Mutating a minibinder against an Activator of Hsp90 ATPase homologue domain

The target is an Activator of Hsp90 ATPase homologue 1/2-like C-terminal domain-containing protein, and the binder is a helical miniprotein of 68 residues. Every structure and outcome here comes from computation, and none has been measured.

Target sequence: MHVLDRIERKVLLNASRKKVWEALTDAEQFGSWFGIALKGKTFVAGQTLEAPITYPGYEHVIWKAKIERILPQTLFSFWWHPFAVEKGVDYDQETPTLVEFTIEDRAPGILLRVVESGFDAVPQARRQKAFKMNSRGWDEQMGNIETYLNQARQA

Starting design: MDEYELVVKVIAAMSDEEYDEFERGYDEILRANGVDPDKIGLGPSPVARLAKQIPALKKYLERLLAER

Predicted structure:
């Protein structure tokens, strides 16, 4: 049985290219739909950020990512460790996976694509679970950004 | 036990085969309760949130933990 090296998901968004880009790259906005407390943070290429998840009472669970690229209104990417949820485990010794968001015009809206790649380098003991967990996680997050942008459009 | 902690403990202990069975059981409970499984992730936050709303899901998670 082989785990695929990459996950790819797409969603067609009813929002301007600028609004989609801001939802991805304004850290507070990103955190609002992704579930991370990023108020006051700024994404900078090459910078590693840490912030707690927003589930009440679980602020000890930390999203940690190294920002890779920010190509205005084109590509936003970061490195992280998939399914990094076990307390007391040091994931920094593992090879991270790369998350890449791209946007493109697709009438009548904007097509957002997310690709997470590099699962072949995740330790074999947890590779399949990490792949499956993140695959379904991206299905949910594509819905979350869609909901976020739909609510913002109504304002 | 807090639903989030319950979910983390259950998922962390699973083998790959146990995870596949869990996913099927989870989806069945979601469908029985009018929730579209294709729109809900299996991360601790969404599962914990639903377990607060769906007693059958919380009982399922508790059973899985107890069977360890």
């Amino acid at each position: 049985m082989h785990v695929l090296d990459r996950i790819e998901r797409k969603v067609l968004l009813n929002a301007s290219r600028k609004k989609v880009w801001e939802a991805l790259t304004d850290a507070e906005q990103f955190g609002s739909w992704f579930g991370i407390a990023l108020k006051g943070k700024t994404f900078v290429a090459g910078q590693t950020l840490e912030a707690p998840i927003t589930y009440p009472g679980y602020e000890h669970v930390i999203w940690k990512a190294k920002i890779e690229r920010i190509l205005p209104q084109t590509l936003f990417s970061f490195w992280w460790h998939p399914f990094a949820v076990e307390k007391g485990v040091d994931y920094d010794q593992e090879t991270p996976t790369l998350v890449e968001f791209t946007i493109e015009d697709r009438a009548p809206g904007i097509l957002l694509r997310v690709v997470e790649s590099g699962f072949d380098a995740v330790p074999q003991a947890r590779r399949q679970k990490a792949f499956k967990m993140n695959s379904r996680g991206w299905d949910e997050q594509m819905g979350n950004i869609e909901t976020y942008l739909n609510q913002a459009r109504q304002a | 036990m807090d639903e989030y902690e319950l979910v983390v403990k259950v998922i962390a202990a699973m083998s790959d085969e146990e995870y596949d069975e869990f996913e099927r059981g989870y989806d069945e409970i979601l469908r029985a309760n009018g929730v579209d499984p294709d729109k809900i992730g299996l991360g601790p936050s969404p599962v914990a949130r639903l377990a607060k709303q769906i007693p059958a899901l919380k009982k399922y998670l508790e059973r899985l933990l107890a069977e360890r």

The binder's first helix lies along a largely nonpolar surface. Its Y4 sits among target I53, Y55, Y58 and V61, and its I11 rests against target F83 and M133. The second helix faces a positively charged target helix, where binder Y19 leans on K132 and M133, D20 forms a salt bridge with K132, and E23 and D27 pair with R136. The following binder loop offers backbone hydrogen bonds to target R136 and E140, and the third helix reaches target Y55 and E140.

Each trial mutates the template, meaning the best design so far, and is judged against it. Mutations always refer to binder residues.

Trial 1. With M14W, computed binding goes down. M14 lies in the loop between the first two helices and hydrogen-bonds to target K129 through the backbone. Tryptophan could in principle keep such a bond, but the variant cannot be placed reliably on the target. The large indole may fit this turn poorly. The starting design remains the template.

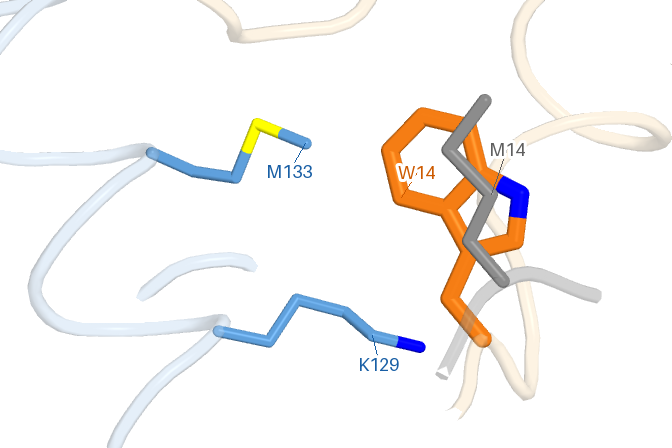
M14W near target K129 and M133, with the old side chain gray, the new one orange and target residues blue. Only one of the repeated predictions is pictured each time, with dashes for its possible hydrogen bonds; the text goes by what most predictions agree on, which may be fewer bonds.

Trial 2. A12L/S45E/R49K is a poorer predicted binder. In the template, A12 in the first helix touches target E86, while in the third helix S45 rests on target Y55 and R49 grazes it. The mutations add bulk, introduce a negative charge and replace a guanidinium group with an amine. The variant's binding mode is uncertain, so its contacts cannot show which change is responsible, and the set is dropped.

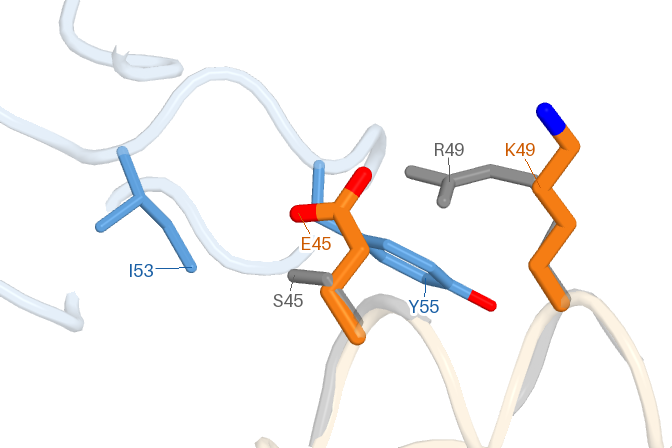
S45E and R49K with target I53 and Y55, overlaid on the template's pose.

Trial 3. D2N/Y19F/R63K sends computed binding up sharply. Losing its hydroxyl, the ring at position 19 keeps target K132 and M133 and also reaches K129. Phenylalanine plausibly suits this surface of methionine and lysine hydrocarbon stems. Near the N-terminus, N2 still touches target Y58 but lacks the hydrogen bond D2 made, and position 63 in the fourth helix has no lasting contact in either form. Elsewhere, binder E3 gains a hydrogen bond to target Y58, V8 meets target V85, L42 shifts from target M133 to K132, and Y4 leaves target I53 and Y55. The gain cannot be assigned to one mutation, and all three enter the template.

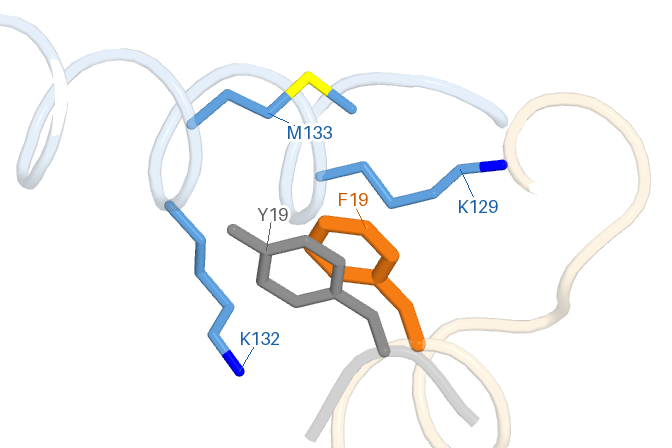
Y19F with target K129, K132 and M133.

Trial 4. Computed binding goes down for Y4F/K52Q. F4 retains the tyrosine's backbone hydrogen bond to target Y58 and its packing against Y58 and V61, and adds V85. In the third helix, Q52 hydrogen-bonds to target Y58, whereas K52 only brushed Y55. These contacts do not explain the loss, a reminder that added contacts need not improve a prediction. Y4 and K52 stay.

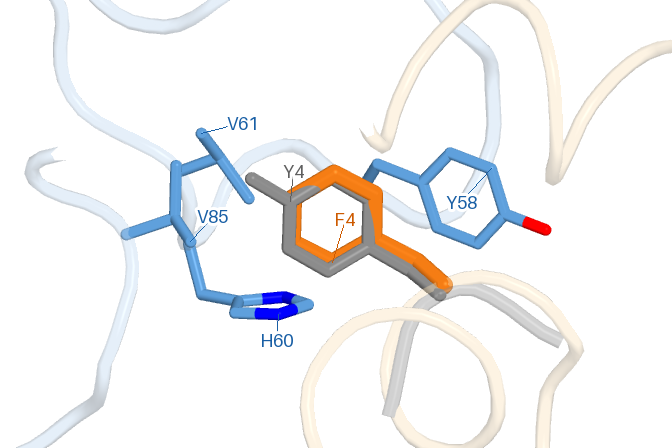
Y4F among target Y58, H60, V61 and V85.

Trial 5. E23R/K39N makes a far poorer predicted binder. In the template, E23 bridges from the second helix to both target K132 and R136, while the loop residue K39 hardly reaches target E140. No dependable complex emerges for the variant. Arginine would put a positive charge beside two others, so the reversal at 23 is the likelier cause, though it is not tested alone. Neither mutation is kept.

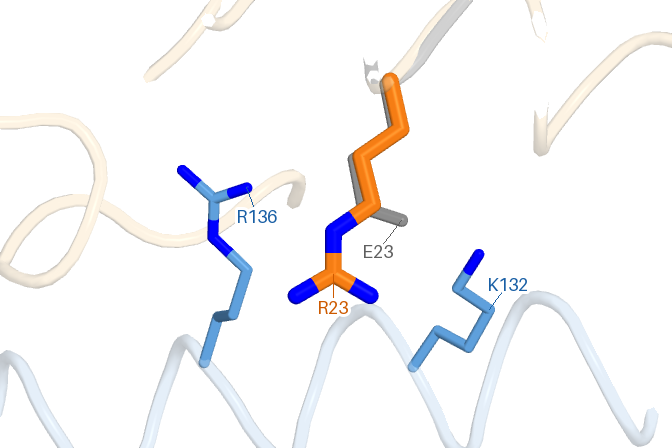
E23R with target K132 and R136, overlaid on the template's pose.

Trial 6. After D27Q/R49V, computed binding goes down steeply, and the pair is discarded. D27 forms a salt bridge with target R136. R49, in this template, forms another with target E140, besides lying against Y55 and making a backbone hydrogen bond to it. Glutamine is neutral and valine is short and nonpolar, so neither can supply an ion pair. That may be why the model no longer settles on a binding position.

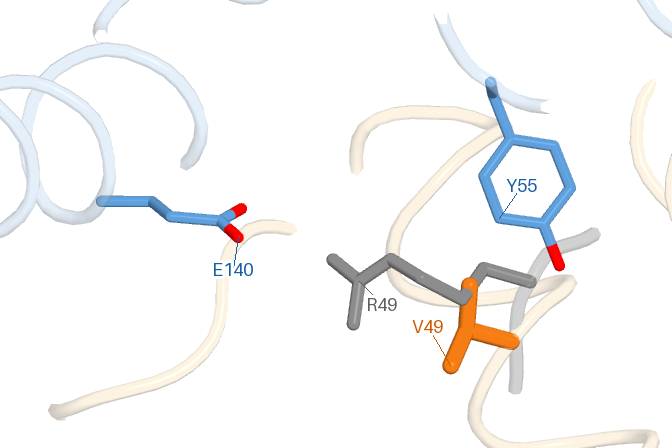
R49V beside target Y55 and E140.

Trial 7. Y4S/M14Q is a much poorer predicted binder. S4 still touches target Y58 and hydrogen-bonds to the backbone of G57, but it misses V61, which the tyrosine covered. Q14 only skims target K129, and the backbone bonds to that lysine from binder positions 14 and 11 both disappear. New contacts from binder V8 and P44 to target Y58 apparently do not compensate. Either the missing ring or the loosened hold on K129 could account for the drop, and the template stands.

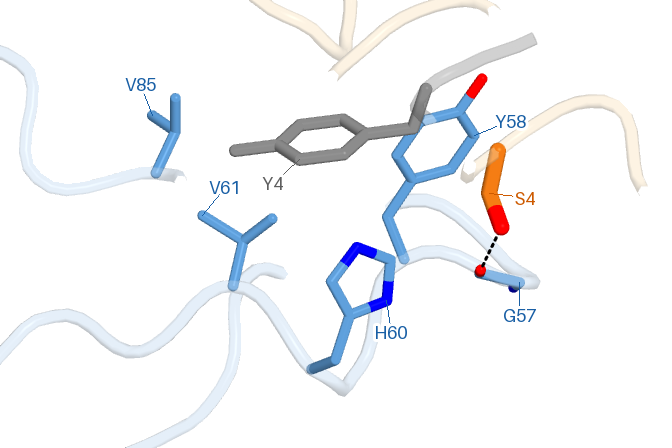
Y4S with target G57, Y58, H60, V61 and V85.

Trial 8. With A12Y/D16L/L42D, computed binding goes far down. Beforehand, A12 touches target E86, D16 at the start of the second helix touches target Q128, and the loop residue L42 lies against target K132 and R136. The variant has no trustworthy placement. Tyrosine might crowd position 12, and aspartate at 42 gives up nonpolar packing even though its charge matches the basic surface. The effects cannot be separated, and all three mutations are left behind.

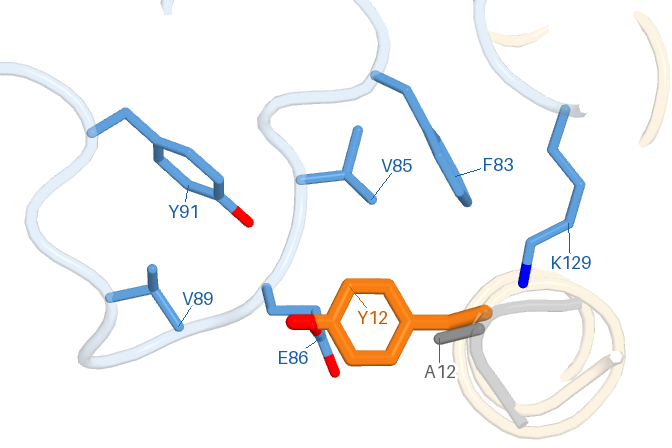
A12Y near target F83, V85, E86 and K129, overlaid on the template's pose.

Trial 9. E23D/K39R/K52I yields a far poorer predicted binder and is set aside. D23 keeps both salt bridges to target K132 and R136 and also packs against K132. Positions 39 and 52 remain at the fringe of target E140 and Y55, respectively. Binder E3 loses its bond to target Y58, and L42 its contact with target K132. The shorter acid may pull the second helix out of position, but the contacts explain little of so large a loss.

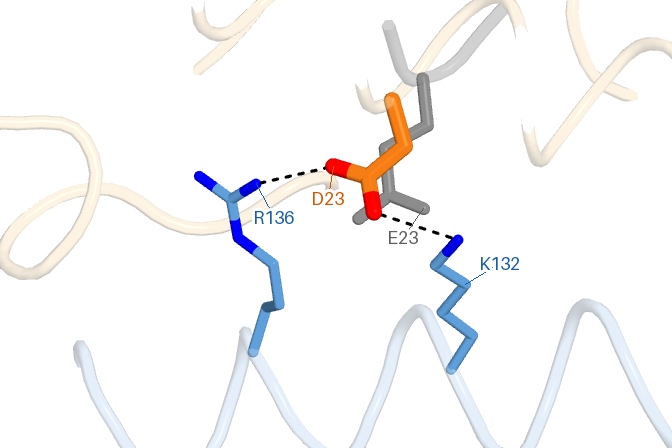
E23D beside target K132 and R136.

Trial 10. Y26I brings computed binding down by a wide margin. Y26, in the second helix, only just meets target R136 in this template, and isoleucine makes no persistent target contact. Changes spread across the interface: binder L42 trades target K132 for M133, and R49 stops packing against target Y55. The tyrosine may help hold the binder's shape in a way that a shorter, branched side chain cannot. Y26 is retained.

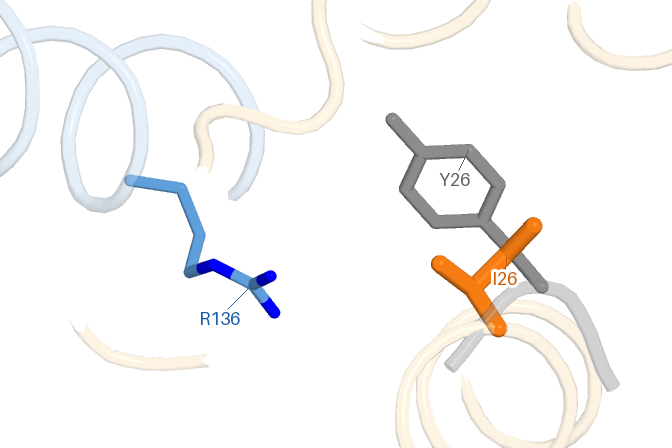
Y26I near target R136.

Trial 11. The single mutation L42N gives a much poorer predicted binder. Leucine reaches from the loop to target K132 and R136, and with asparagine there the complex can no longer be modelled with confidence. The two side chains are broadly similar in size, which points to polarity as the problem. Lysine and arginine have long nonpolar stems, and here they seem to need a hydrophobic partner. L42 stays.

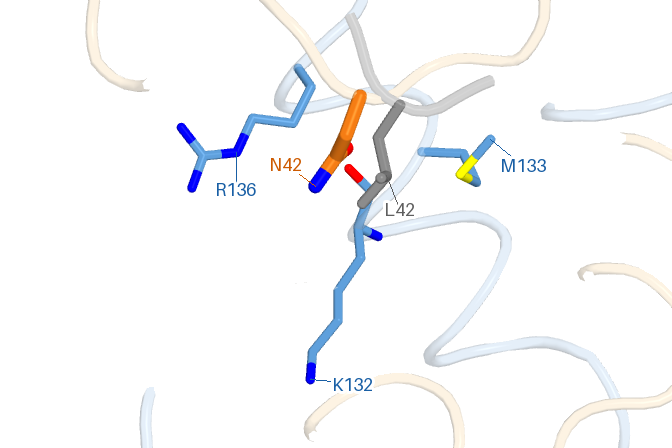
L42N with target K132, M133 and R136.

Trial 12. Computed binding goes down heavily with D16N/F19R/P46I. In the template, D16 meets target Q128, F19 covers target K129, K132 and M133, and P46 in the third helix lightly touches target E140. The variant's position on the target is unresolved. An arginine between two lysines is a plausible cause, although replacing proline could also alter the start of the third helix. None of these mutations carries forward.

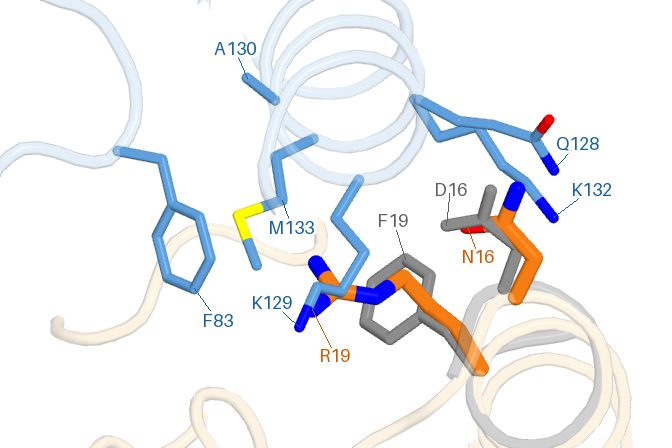
F19R and D16N near target Q128, K129, K132 and M133, overlaid on the template's pose.

Trial 13. I11F is a better predicted binder. From the first helix, phenylalanine meets the same target residues as isoleucine, F83 and M133, and preserves the backbone hydrogen bond to K129, although neighbouring binder A12 loses its own bond to that lysine. Since the partners are unchanged, the gain probably reflects fit, as a broad ring can pack well against another ring and a methionine sulfur. F11 joins the template.

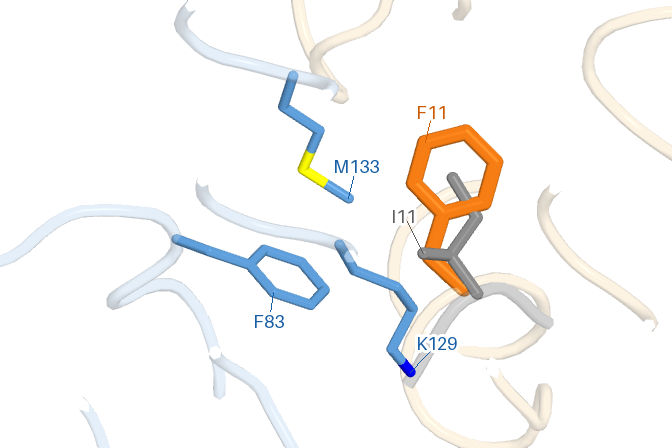
I11F with target F83, K129 and M133.

Trial 14. With A12L/S45E, computed binding goes up, and both mutations are adopted. L12 keeps the alanine's contact with target E86 and extends to F83, beside binder F11. E45 lies against target I53, whereas serine scarcely reached Y55. Binder N2 lets go of target Y58. Either longer side chain could supply the gain. The same pair appears in trial 2 with R49K, which casts suspicion on that lysine, but the template has also changed since then.

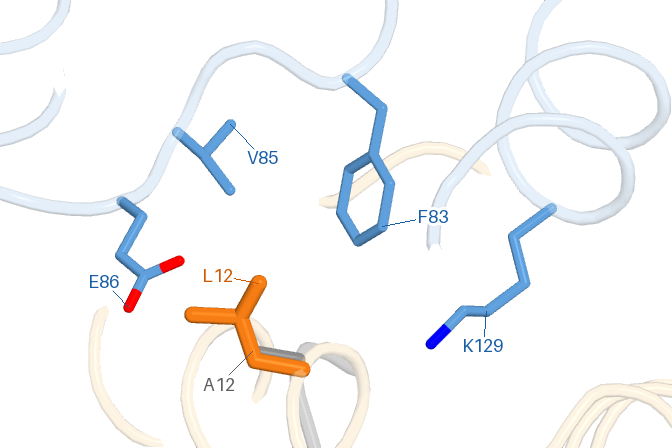
A12L among target F83, V85, E86 and K129.

Trial 15. V8L/L12G produces a far poorer predicted binder, with no well-defined complex. Both positions are on the first helix, V8 against target V85 and L12 against target F83 and E86. Glycine removes the side chain at 12 and tends to destabilize helices, while leucine at 8 may be too long for its site. Either could contribute, and the template keeps V8 and L12.

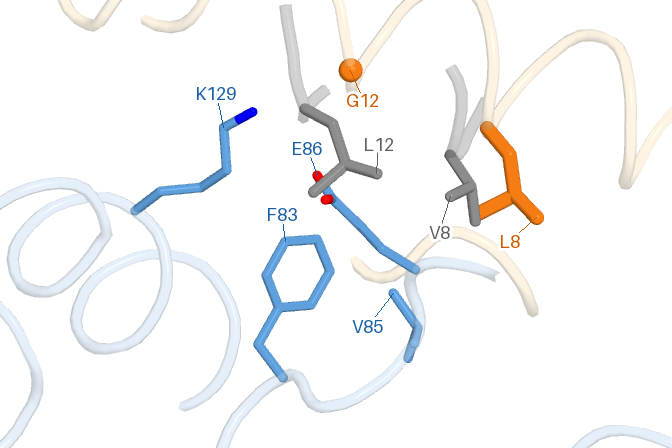
L12G and V8L with target F83, V85, E86 and K129.

Trial 16. F19E drives computed binding down sharply and is rejected. Glutamate might seem a natural partner for target K129 and K132, but it removes the ring that lies across them and M133, and the model finds no convincing way to seat the variant. Together with trial 12, this suggests that position 19 needs nonpolar surface more than a charge of either sign.

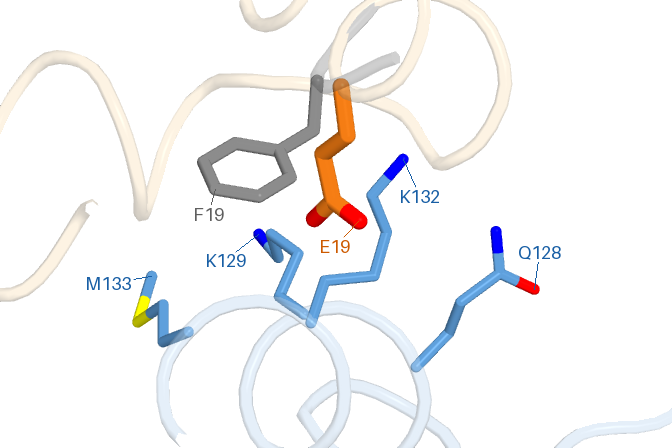
F19E near target Q128, K129, K132 and M133, overlaid on the template's pose.

Trial 17. A48G leaves computed binding about the same. In the third helix, alanine's packing against target Y58 gives way to a backbone hydrogen bond with that residue. Binder R49 also gains a backbone bond to Y58, and N2 picks up target G57 and Y58. These additions may offset the lost methyl group and glycine's greater flexibility. The template keeps A48.

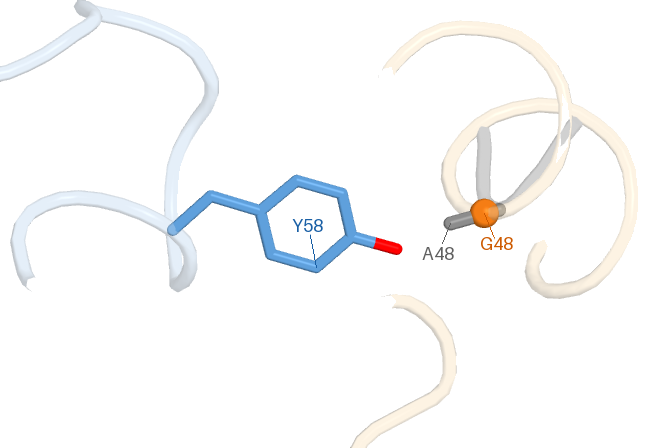
A48G beside target Y58.

The best design is the one from trial 14. It carries D2N/I11F/A12L/Y19F/S45E/R63K, has a confidently modelled interface, and is a far better predicted binder than the start.

Final design: MNEYELVVKVFLAMSDEEFDEFERGYDEILRANGVDPDKIGLGPEPVARLAKQIPALKKYLEKLLAER

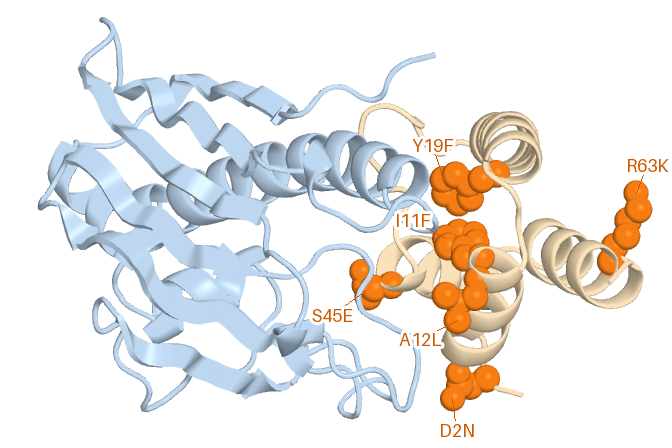
The final complex, with the target pale blue, the binder pale orange and side chains that differ from the start as orange spheres.

For this target, the predictions favor a hydrophobic centre, with phenylalanine at binder positions 11 and 19 and leucine at 12 together covering target F83, M133, K129 and K132. Of these three substitutions, only I11F shows its benefit in isolation. Binder Y4 and V8 extend the patch over target Y58, V61 and V85, and the backbone at 11 and 14 holds target K129. The target's basic helix calls for two kinds of partner: acids at binder 20, 23 and 27 for the charges of K132 and R136, and Y26 and L42 for packing. In the binder's third helix, E45 meets target I53, R49 links target Y55 and E140, and position 48 accepts alanine or glycine.

The predictions disfavor tryptophan at 14, glutamate at 19, isoleucine at 26 and asparagine at 42, each tested alone. Combined mutations suggest, less firmly, avoiding serine at 4, glycine or tyrosine at 12, arginine at 19, a reversed or shortened acid at 23, a neutral residue at 27 and replacement of R49. Above all, they favor keeping nonpolar side chains where the binder lies across the target's lysines and arginine, with the acids placed alongside.